Q: The target is a B12-binding domain-containing protein from Actinomycetes: MSVHPIRTHPLRVTVSSVSSDAHMWNLVHLQLLLEEAGHEVTNLGVCPPDATVLDACRGADRPDLLVLSTVNGHGHLDGLRLVRTLRRDPGLAGLPVVIGGKLGVRGAADDRLGQRLLDAGFTAVFNETEEPAERLLADFLCFLGTLAATAPRIPVGAR

The starting design is a 64-residue minibinder: PSLEEFLEEIEYYADKGDVEKAAEVMKKARRYVRRNGIPYSRAKGYAERFDELYIKALEVAAAQ

This is the structural model for those sequences.
Amino acid sequence: MSVHPIRTHPLRVTVSSVSSDAHMWNLVHLQLLLEEAGHEVTNLGVCPPDATVLDACRGADRPDLLVLSTVNGHGHLDGLRLVRTLRRDPGLAGLPVVIGGKLGVRGAADDRLGQRLLDAGFTAVFNETEEPAERLLADFLCFLGTLAATAPRIPVGAR
Amino acid sequence: PSLEEFLEEIEYYADKGDVEKAAEVMKKARRYVRRNGIPYSRAKGYAERFDELYIKALEVAAAQ
């Protein structure tokens, strides 16, 4: 297998907290990591109303990816509400949306939280309560590489 | 600049409710931590203090 992948392009990535989460330090960390990887970042900040996030993704400002980041332990509830609204909006059809951070209560036995988020319409989930931060970062960067690649998607059954 | 100097700078803007400048200082501070390889154990207390001052900026701005 070649170590020189098909040419990839910088992504336009919008990062945001959720309406209940005012943690800026971790959101800025995410922004810096994305910029170091060569992507263009728009940072919507903390405590944004859902409408602000969705409006930022419409029309000429549409990003290649929306990333929701939350570390307050309950922001996944805001994320569920937001993504459900997003998936019902024809103007946002097909937009990749991911959520990451501290999703759910530490020690809570909700092994299905990730699946519920995916079922609601998130493209991928990166939960710090389930995996070490270093592994989640690697998984996220791998996801970005896959998204940025110009290679065709592998059809179901082609494996 | 040191992390204490960044804290003084963000506090200055937080007292004015200047959310944009406070966010700019936070980005500079976070970049400093990453570029200088400051370990999590040392940076953790600063992260909490930066977030507290950023929340203050938001509160002061909202009161205007």
């Amino acid at each position: 297998m070649s170590v020189h992948p098909i040419r990839t392009h910088p992504l336009r990535v919008t990062v945001s907290s959720v309406s209940s989460d005012a943690h800026m330090w971790n959101l800025v960390h995410l922004q810096l990591l994305l910029e170091e990887a060569g992507h263009e970042v728009t940072n919507l900040g903390v405590c944004p109303p859902d409408a602000t996030v969705l409006d930022a993704c419409r029309g000429a400002d549409r990003p290649d990816l929306l990333v929701l980041s939350t570390v307050n332990g309950h922001g996944h509830l805001d994320g569920l509400r937001l993504v459900r609204t997003l998936r019902r909006d024809p103007g946002l059809a097909g937009l990749p949306v991911v959520i990451g951070g501290k999703l759910g209560v530490r020690g809570a036995a909700d092994d299905r939280l990730g699946q519920r988020l995916l079922d609601a319409g998130f493209t991928a989930v990166f939960n710090e309560t389930e995996e070490p931060a270093e592994r989640l970062l690697a998984d996220f960067l791998c996801f970005l590489g896959t998204l940025a690649a110009t290679a065709p998607r592998i059809p179901v059954g082609a494996r | 600049p040191s992390l204490e100097e960044f804290l003084e700078e963000i506090e200055y803007y937080a007292d004015k409710g200047d959310v944009e400048k406070a966010a700019e200082v936070m980005k500079k501070a976070r970049r400093y931590v990453r570029r200088n390889g400051i370990p999590y154990s040392r940076a953790k207390g600063y992260a909490e203090r930066f977030d507290e001052l950023y929340i203050k900026a938001l509160e002061v701005a909202a009161a205007q």

How does it sit?

A: Structures and binding changes alike are computed here, not measured. The binder's second and third helices surround target Trp25 with Met26, Ala29, Arg30, Val33, Ala47 and Phe50. Binder Asp51 hydrogen-bonds to the backbone of target Met24 and Trp25, while binder Lys27 and Arg34 form salt bridges with target Glu35 and Glu36.

Q: What's the binding verdict on K21N, A43V and L58Q together?

A: Favorable: stronger predicted binding, making this the incumbent. In helix 3, Val43 reaches target Trp25, which the shorter alanine did not. Gln58 hydrogen-bonds to the backbone of target Val46, which leucine only grazed. Position 21 makes no steady contact either way. Both gains could help, but their effects aren't separated.

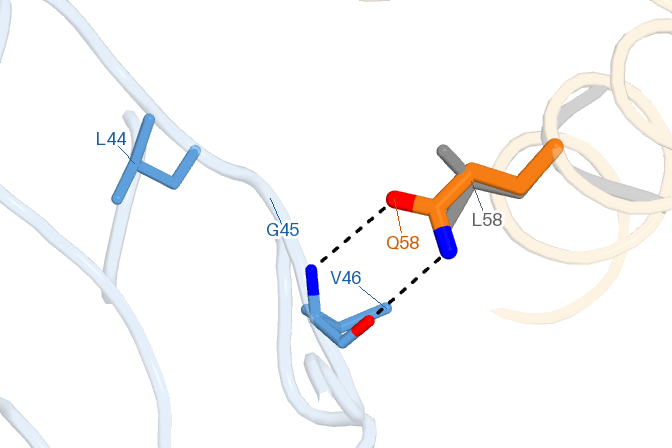
L58Q near target Leu44, Gly45 and Val46, with the old side chain (overlaid on the new pose) gray, the new one orange and target residues blue. Only one of the repeated predictions is pictured each time, with dashes for its possible hydrogen bonds; the text follows the consensus of the predictions, so the two can differ.

Q: Is the variant with M26Q, A47Y and I55V a stronger binder, a weaker one, or unchanged?

A: A much weaker binder, by prediction. Gln26 loses methionine's contact with target Val28, and Val55 only brushes target Ala22. Tyr47 adds a hydrogen bond to target Trp25, but binder Val43 loses that ring. Reduced nonpolar packing may outweigh the new bond.

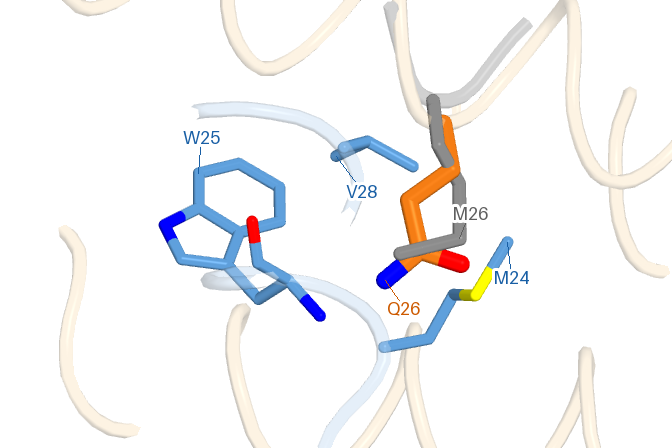
M26Q beside target Met24, Trp25 and Val28.

Q: Would I regret ordering A29K with R30L and R31E?

A: Probably; predicted binding gets far worse, and no reliable complex emerges. In the incumbent, these helix 2 positions touch target Trp25, His29 and, lightly, Leu32. A long, charged lysine could fit poorly against the tryptophan, though any of the three may be responsible.

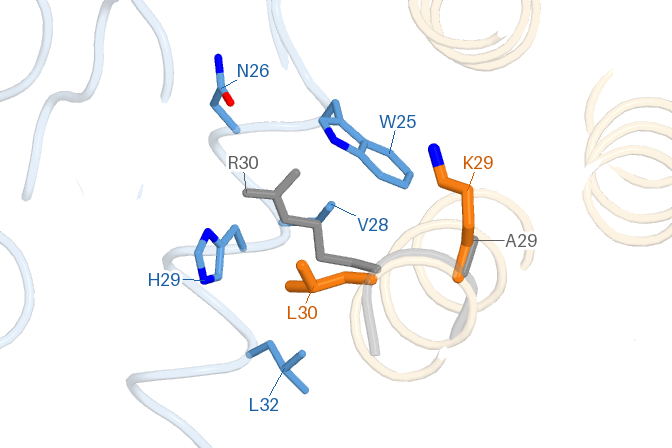
R30L and A29K laid onto the earlier pose, near target Trp25, Val28, His29 and Leu32.

Q: How would Y40W change engagement with the target?

A: It strengthens predicted engagement and is carried forward. Tyrosine at this helix 3 position has no steady target contact, whereas tryptophan just reaches target Trp25. The larger ring may help enclose that side chain, although so light a contact explains little.

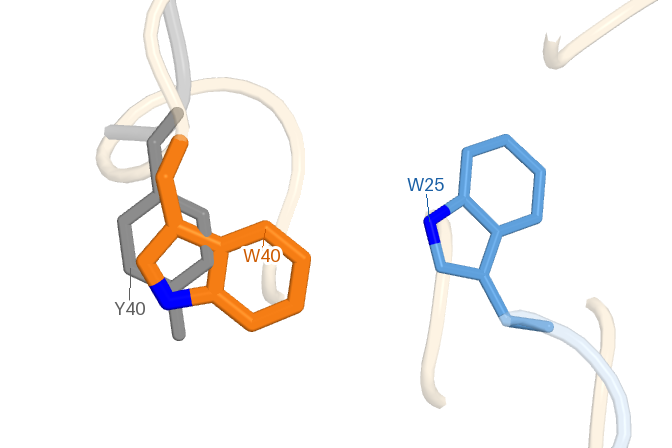
Y40W beside target Trp25.

Q: What's the verdict on M26R with R30V?

A: Unfavorable: far weaker predicted binding, with no dependable pose. Arginine puts a charge where methionine lay against target Met24, Trp25 and Val28. Valine cannot supply Arg30's hydrogen bonds to target His29 and the Trp25 backbone. Either change could contribute.

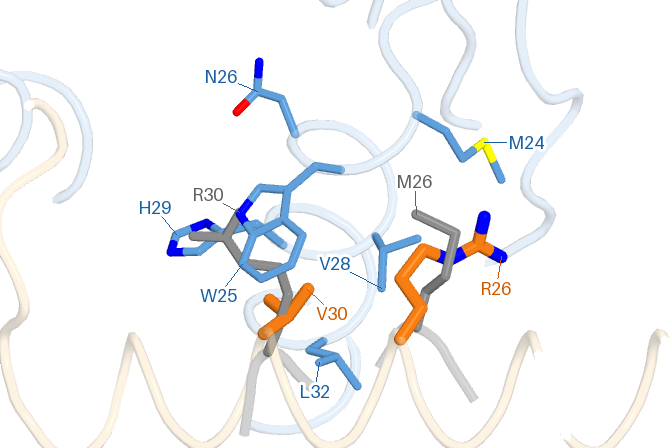
R30V and M26R near target Met24, Trp25, Val28 and His29.

Q: Where does R30E fall: stronger, weaker or no change?

A: No real predicted change, so the incumbent stays. Glutamate still lies against target Trp25, Val28 and His29, keeps a hydrogen bond to His29 and adds Leu32. The bond to the Trp25 backbone goes, as do binder Lys27's salt bridge and Gln58's hydrogen bond. Position 30 apparently doesn't need a positive charge.

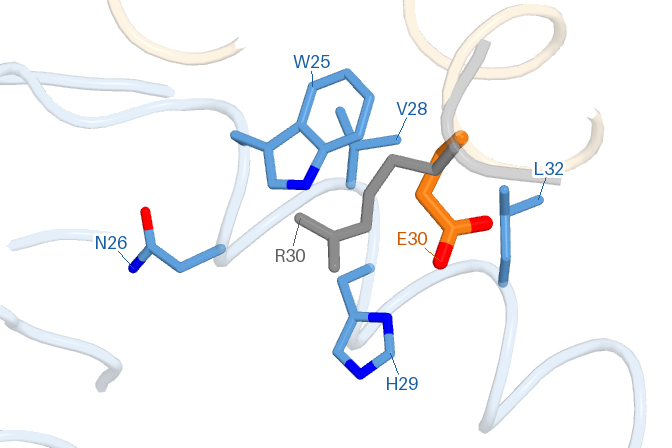
R30E near target Trp25, Val28, His29 and Leu32.

Q: Is A29F something I'd regret ordering?

A: Probably; modelled binding is much worse. Phenylalanine touches target Trp25 as alanine did, but binder Val33 loses the ring and Arg30 loses its backbone hydrogen bond. Although binder Trp40 and Asp51 gain packing on that tryptophan, the extra bulk probably distorts its pocket.

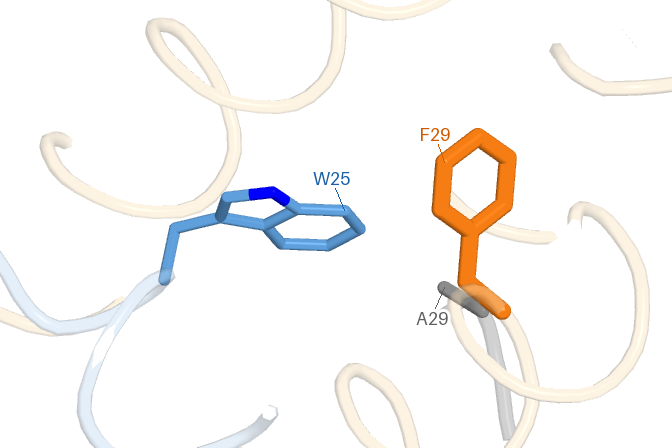
A29F against target Trp25.

Q: What would M26L do to engagement?

A: It weakens predicted engagement. Leucine touches the same target residues as methionine: Met24, Trp25 and Val28. Binder Arg30 loses its backbone bond while gaining target Leu32. These contacts don't clearly explain the drop; side-chain shape may matter.

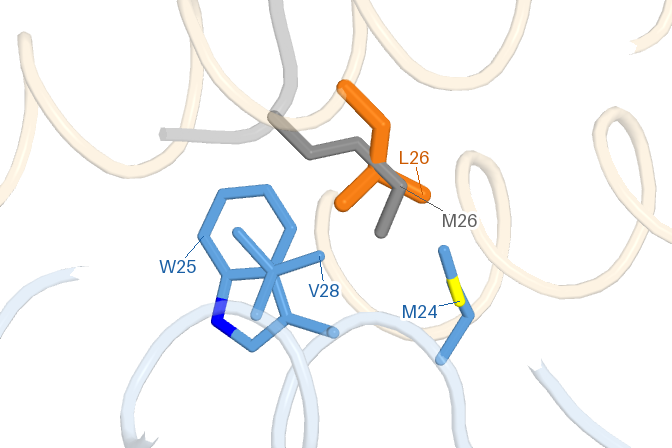
M26L beside target Met24, Trp25 and Val28.

Q: And the verdict on M26L combined with K27L and Y54M?

A: Unfavorable: far weaker computed binding. Leu27 touches target Val28 and Leu32 but gives up lysine's salt bridge to Glu35. Met54 keeps target Met24 but loses Val46, which tyrosine's ring reached, and binder Ala29 loses target Trp25. The drop exceeds that of M26L alone, suggesting the additions carry a cost.

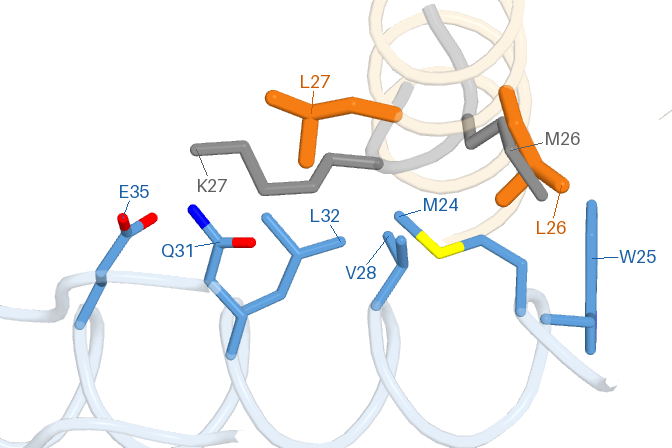
M26L and K27L near target Met24, Trp25, Val28, Leu32 and Glu35.

Q: Stronger, weaker or unchanged for A47L, D51K and Q58Y together?

A: Much weaker in prediction, with no trustworthy placement. This helix 3 variant enlarges an alanine next to target Trp25 and replaces two side chains that hydrogen-bond to target backbone. Lysine cannot accept hydrogen bonds as aspartate does, a plausible cause that isn't isolated here.

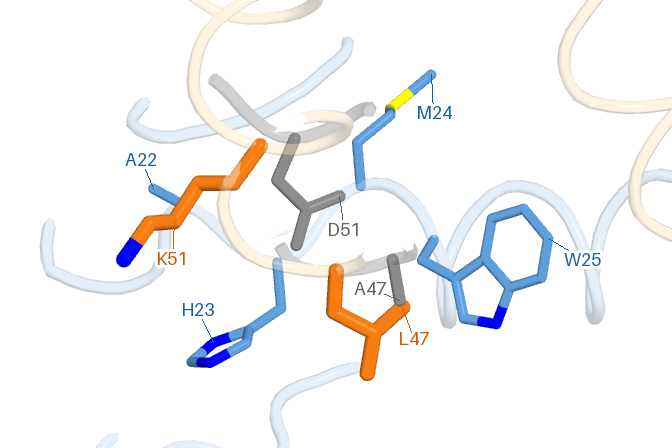
D51K and A47L laid onto the earlier pose, near target His23, Met24 and Trp25.

Q: Would I regret V33S with V43F?

A: Probably; predicted binding falls sharply. Both valines touch target Trp25, and neither replacement keeps a steady target contact. Serine may be too small and polar, and phenylalanine too large for the space.

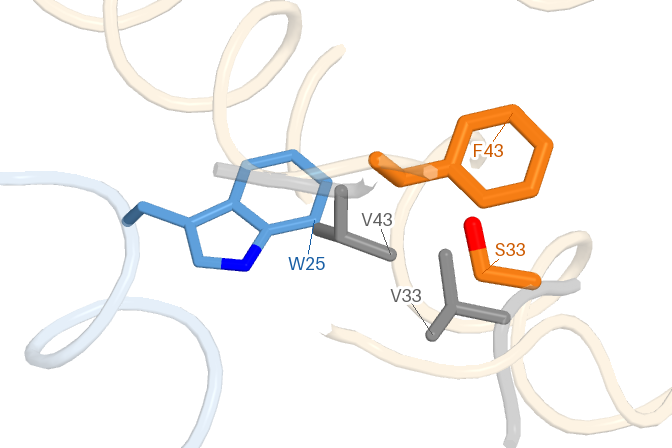
V43F and V33S near target Trp25.

Q: How would Q58H change engagement?

A: It greatly weakens predicted engagement. Histidine only grazes target Val46, losing glutamine's backbone hydrogen bond, and helix 2 contacts shift too. The rigid ring may fit this edge poorly. The missing bond is an incomplete explanation, since the R30E variant loses it without evident cost.

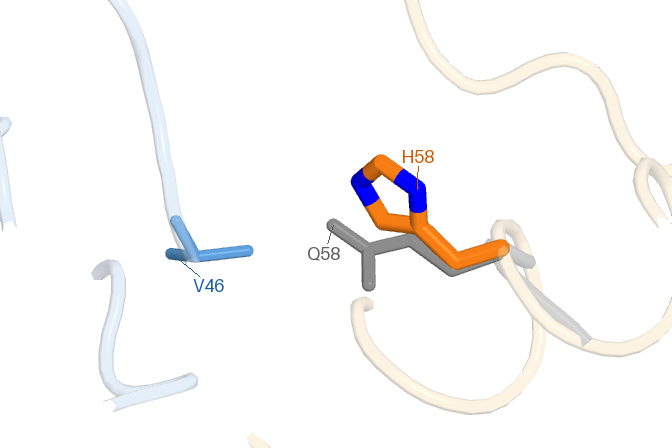
Q58H beside target Val46, with the old binder laid onto the new pose.

Q: What's the verdict on R30K with R31P?

A: Unfavorable: far weaker predicted binding, and no convincing pose. Lysine keeps position 30's charge, while proline replaces an arginine resting on target Leu32. Proline lacks the backbone NH a helix needs, so disruption of helix 2 is the likelier cause.

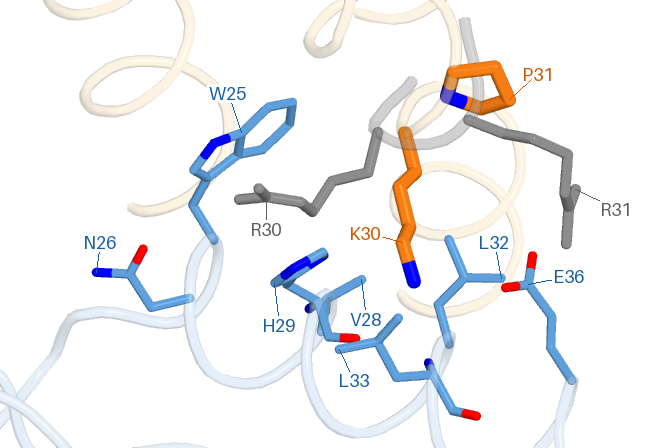
R30K and R31P laid onto the earlier pose, near target Trp25, His29 and Leu32.

Q: Which bin for M26I with R30I: stronger, weaker or no change?

A: A stronger predicted binder, and the new incumbent. Ile26 keeps target Met24, Trp25 and Val28. Ile30 gives up arginine's hydrogen bonds but covers target Trp25, Val28, His29 and now Leu32. Binder Lys27 and Arg34 also gain that leucine, and Trp40 settles against target Trp25. Nonpolar packing seems to suit this largely hydrophobic face, though the credit belongs to the pair.

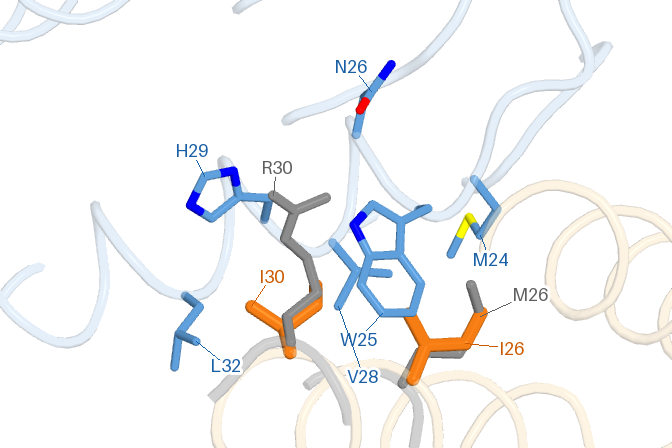
R30I and M26I against target Met24, Trp25, Val28, His29 and Leu32.

Q: Would I regret D15E, S41E and D51N together?

A: Not really; predicted binding is about unchanged, and the incumbent stays. Binder positions 15 and 41 have no steady target contact. Asn51 loses packing on target Met24 but keeps both backbone hydrogen bonds, suggesting a neutral acceptor can serve.

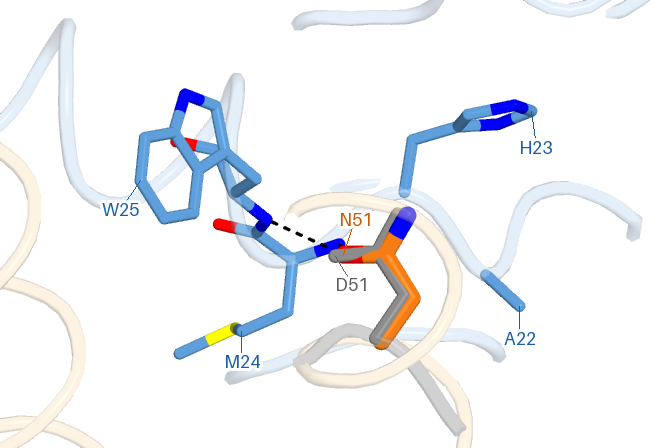
D51N near target His23, Met24 and Trp25.

Q: How would D15E, Y46F and D51N affect engagement?

A: They greatly weaken predicted engagement. Asn51 retains its bonds, binder position 46 has no steady target contact before or after, and binder Arg34 loses target Leu32. That hardly explains so large a drop. Losing tyrosine's hydroxyl may matter within the binder, but this variant also lacks the previous one's S41E.

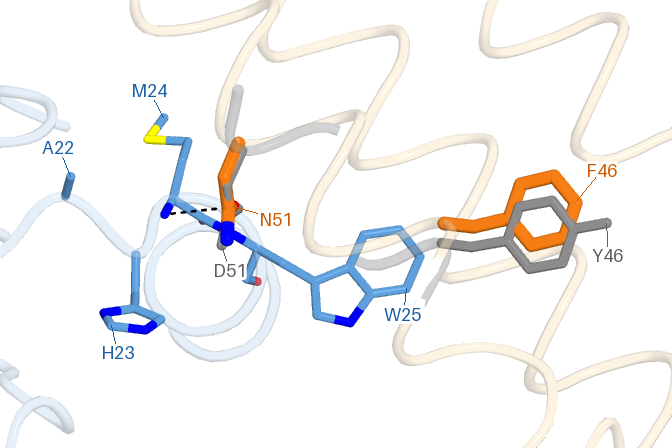
D51N and Y46F, with target His23, Met24 and Trp25.

Q: What's the verdict on E9L with D51N?

A: Unfavorable: weaker predicted binding. Position 9, in helix 1, has no steady target contact as either residue. Asn51 again keeps its backbone bonds, and binder Arg34 again loses target Leu32. The contacts leave the cause unclear.

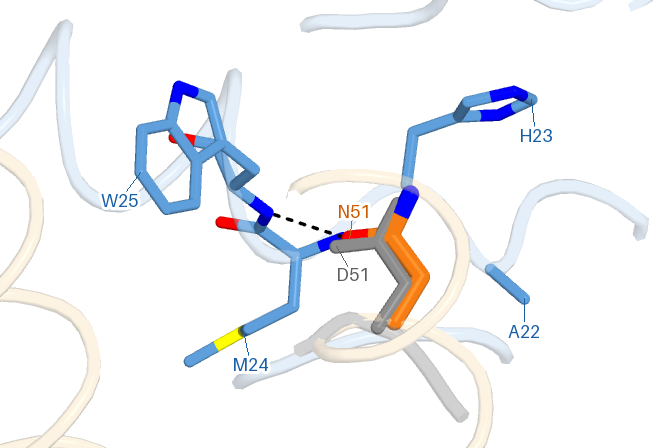
D51N beside target Ala22, His23, Met24 and Trp25.

Q: Which design is best overall?

A: The one carrying K21N, M26I, R30I, Y40W, A43V and L58Q. It has a confidently modelled interface and far better predicted binding than the start: PSLEEFLEEIEYYADKGDVENAAEVIKKAIRYVRRNGIPWSRVKGYAERFDELYIKAQEVAAAQ

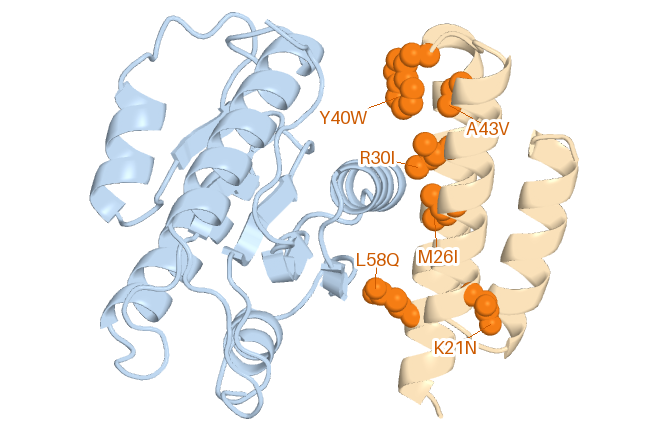
The final complex, with the target pale blue, the binder pale orange and side chains that differ from the start as orange spheres.

Q: What does this target want from a binder?

A: The predictions favor a snug, nonpolar pocket for target Trp25: small alanines at binder positions 29 and 47, valines at 33 and 43, and aromatic rings at 40 and 50. Paired isoleucines at 26 and 30 extend the packing across target Met24, Val28, His29 and Leu32.

Around that core, they favor a hydrogen-bond acceptor at 51, preferably aspartate, for the target's Met24 and Trp25 backbone, with Tyr54 and Gln58 against target Val46. The best design also keeps Lys27 and Arg34 opposite target Glu35 and Glu36.

Avoid bulk at 29, leucine at 26 and histidine at 58, each unfavorable alone. On the weaker evidence of combined substitutions, also avoid polar residues at 26 or 33, large ones at 43 or 47, lysine at 51 and proline within helix 2.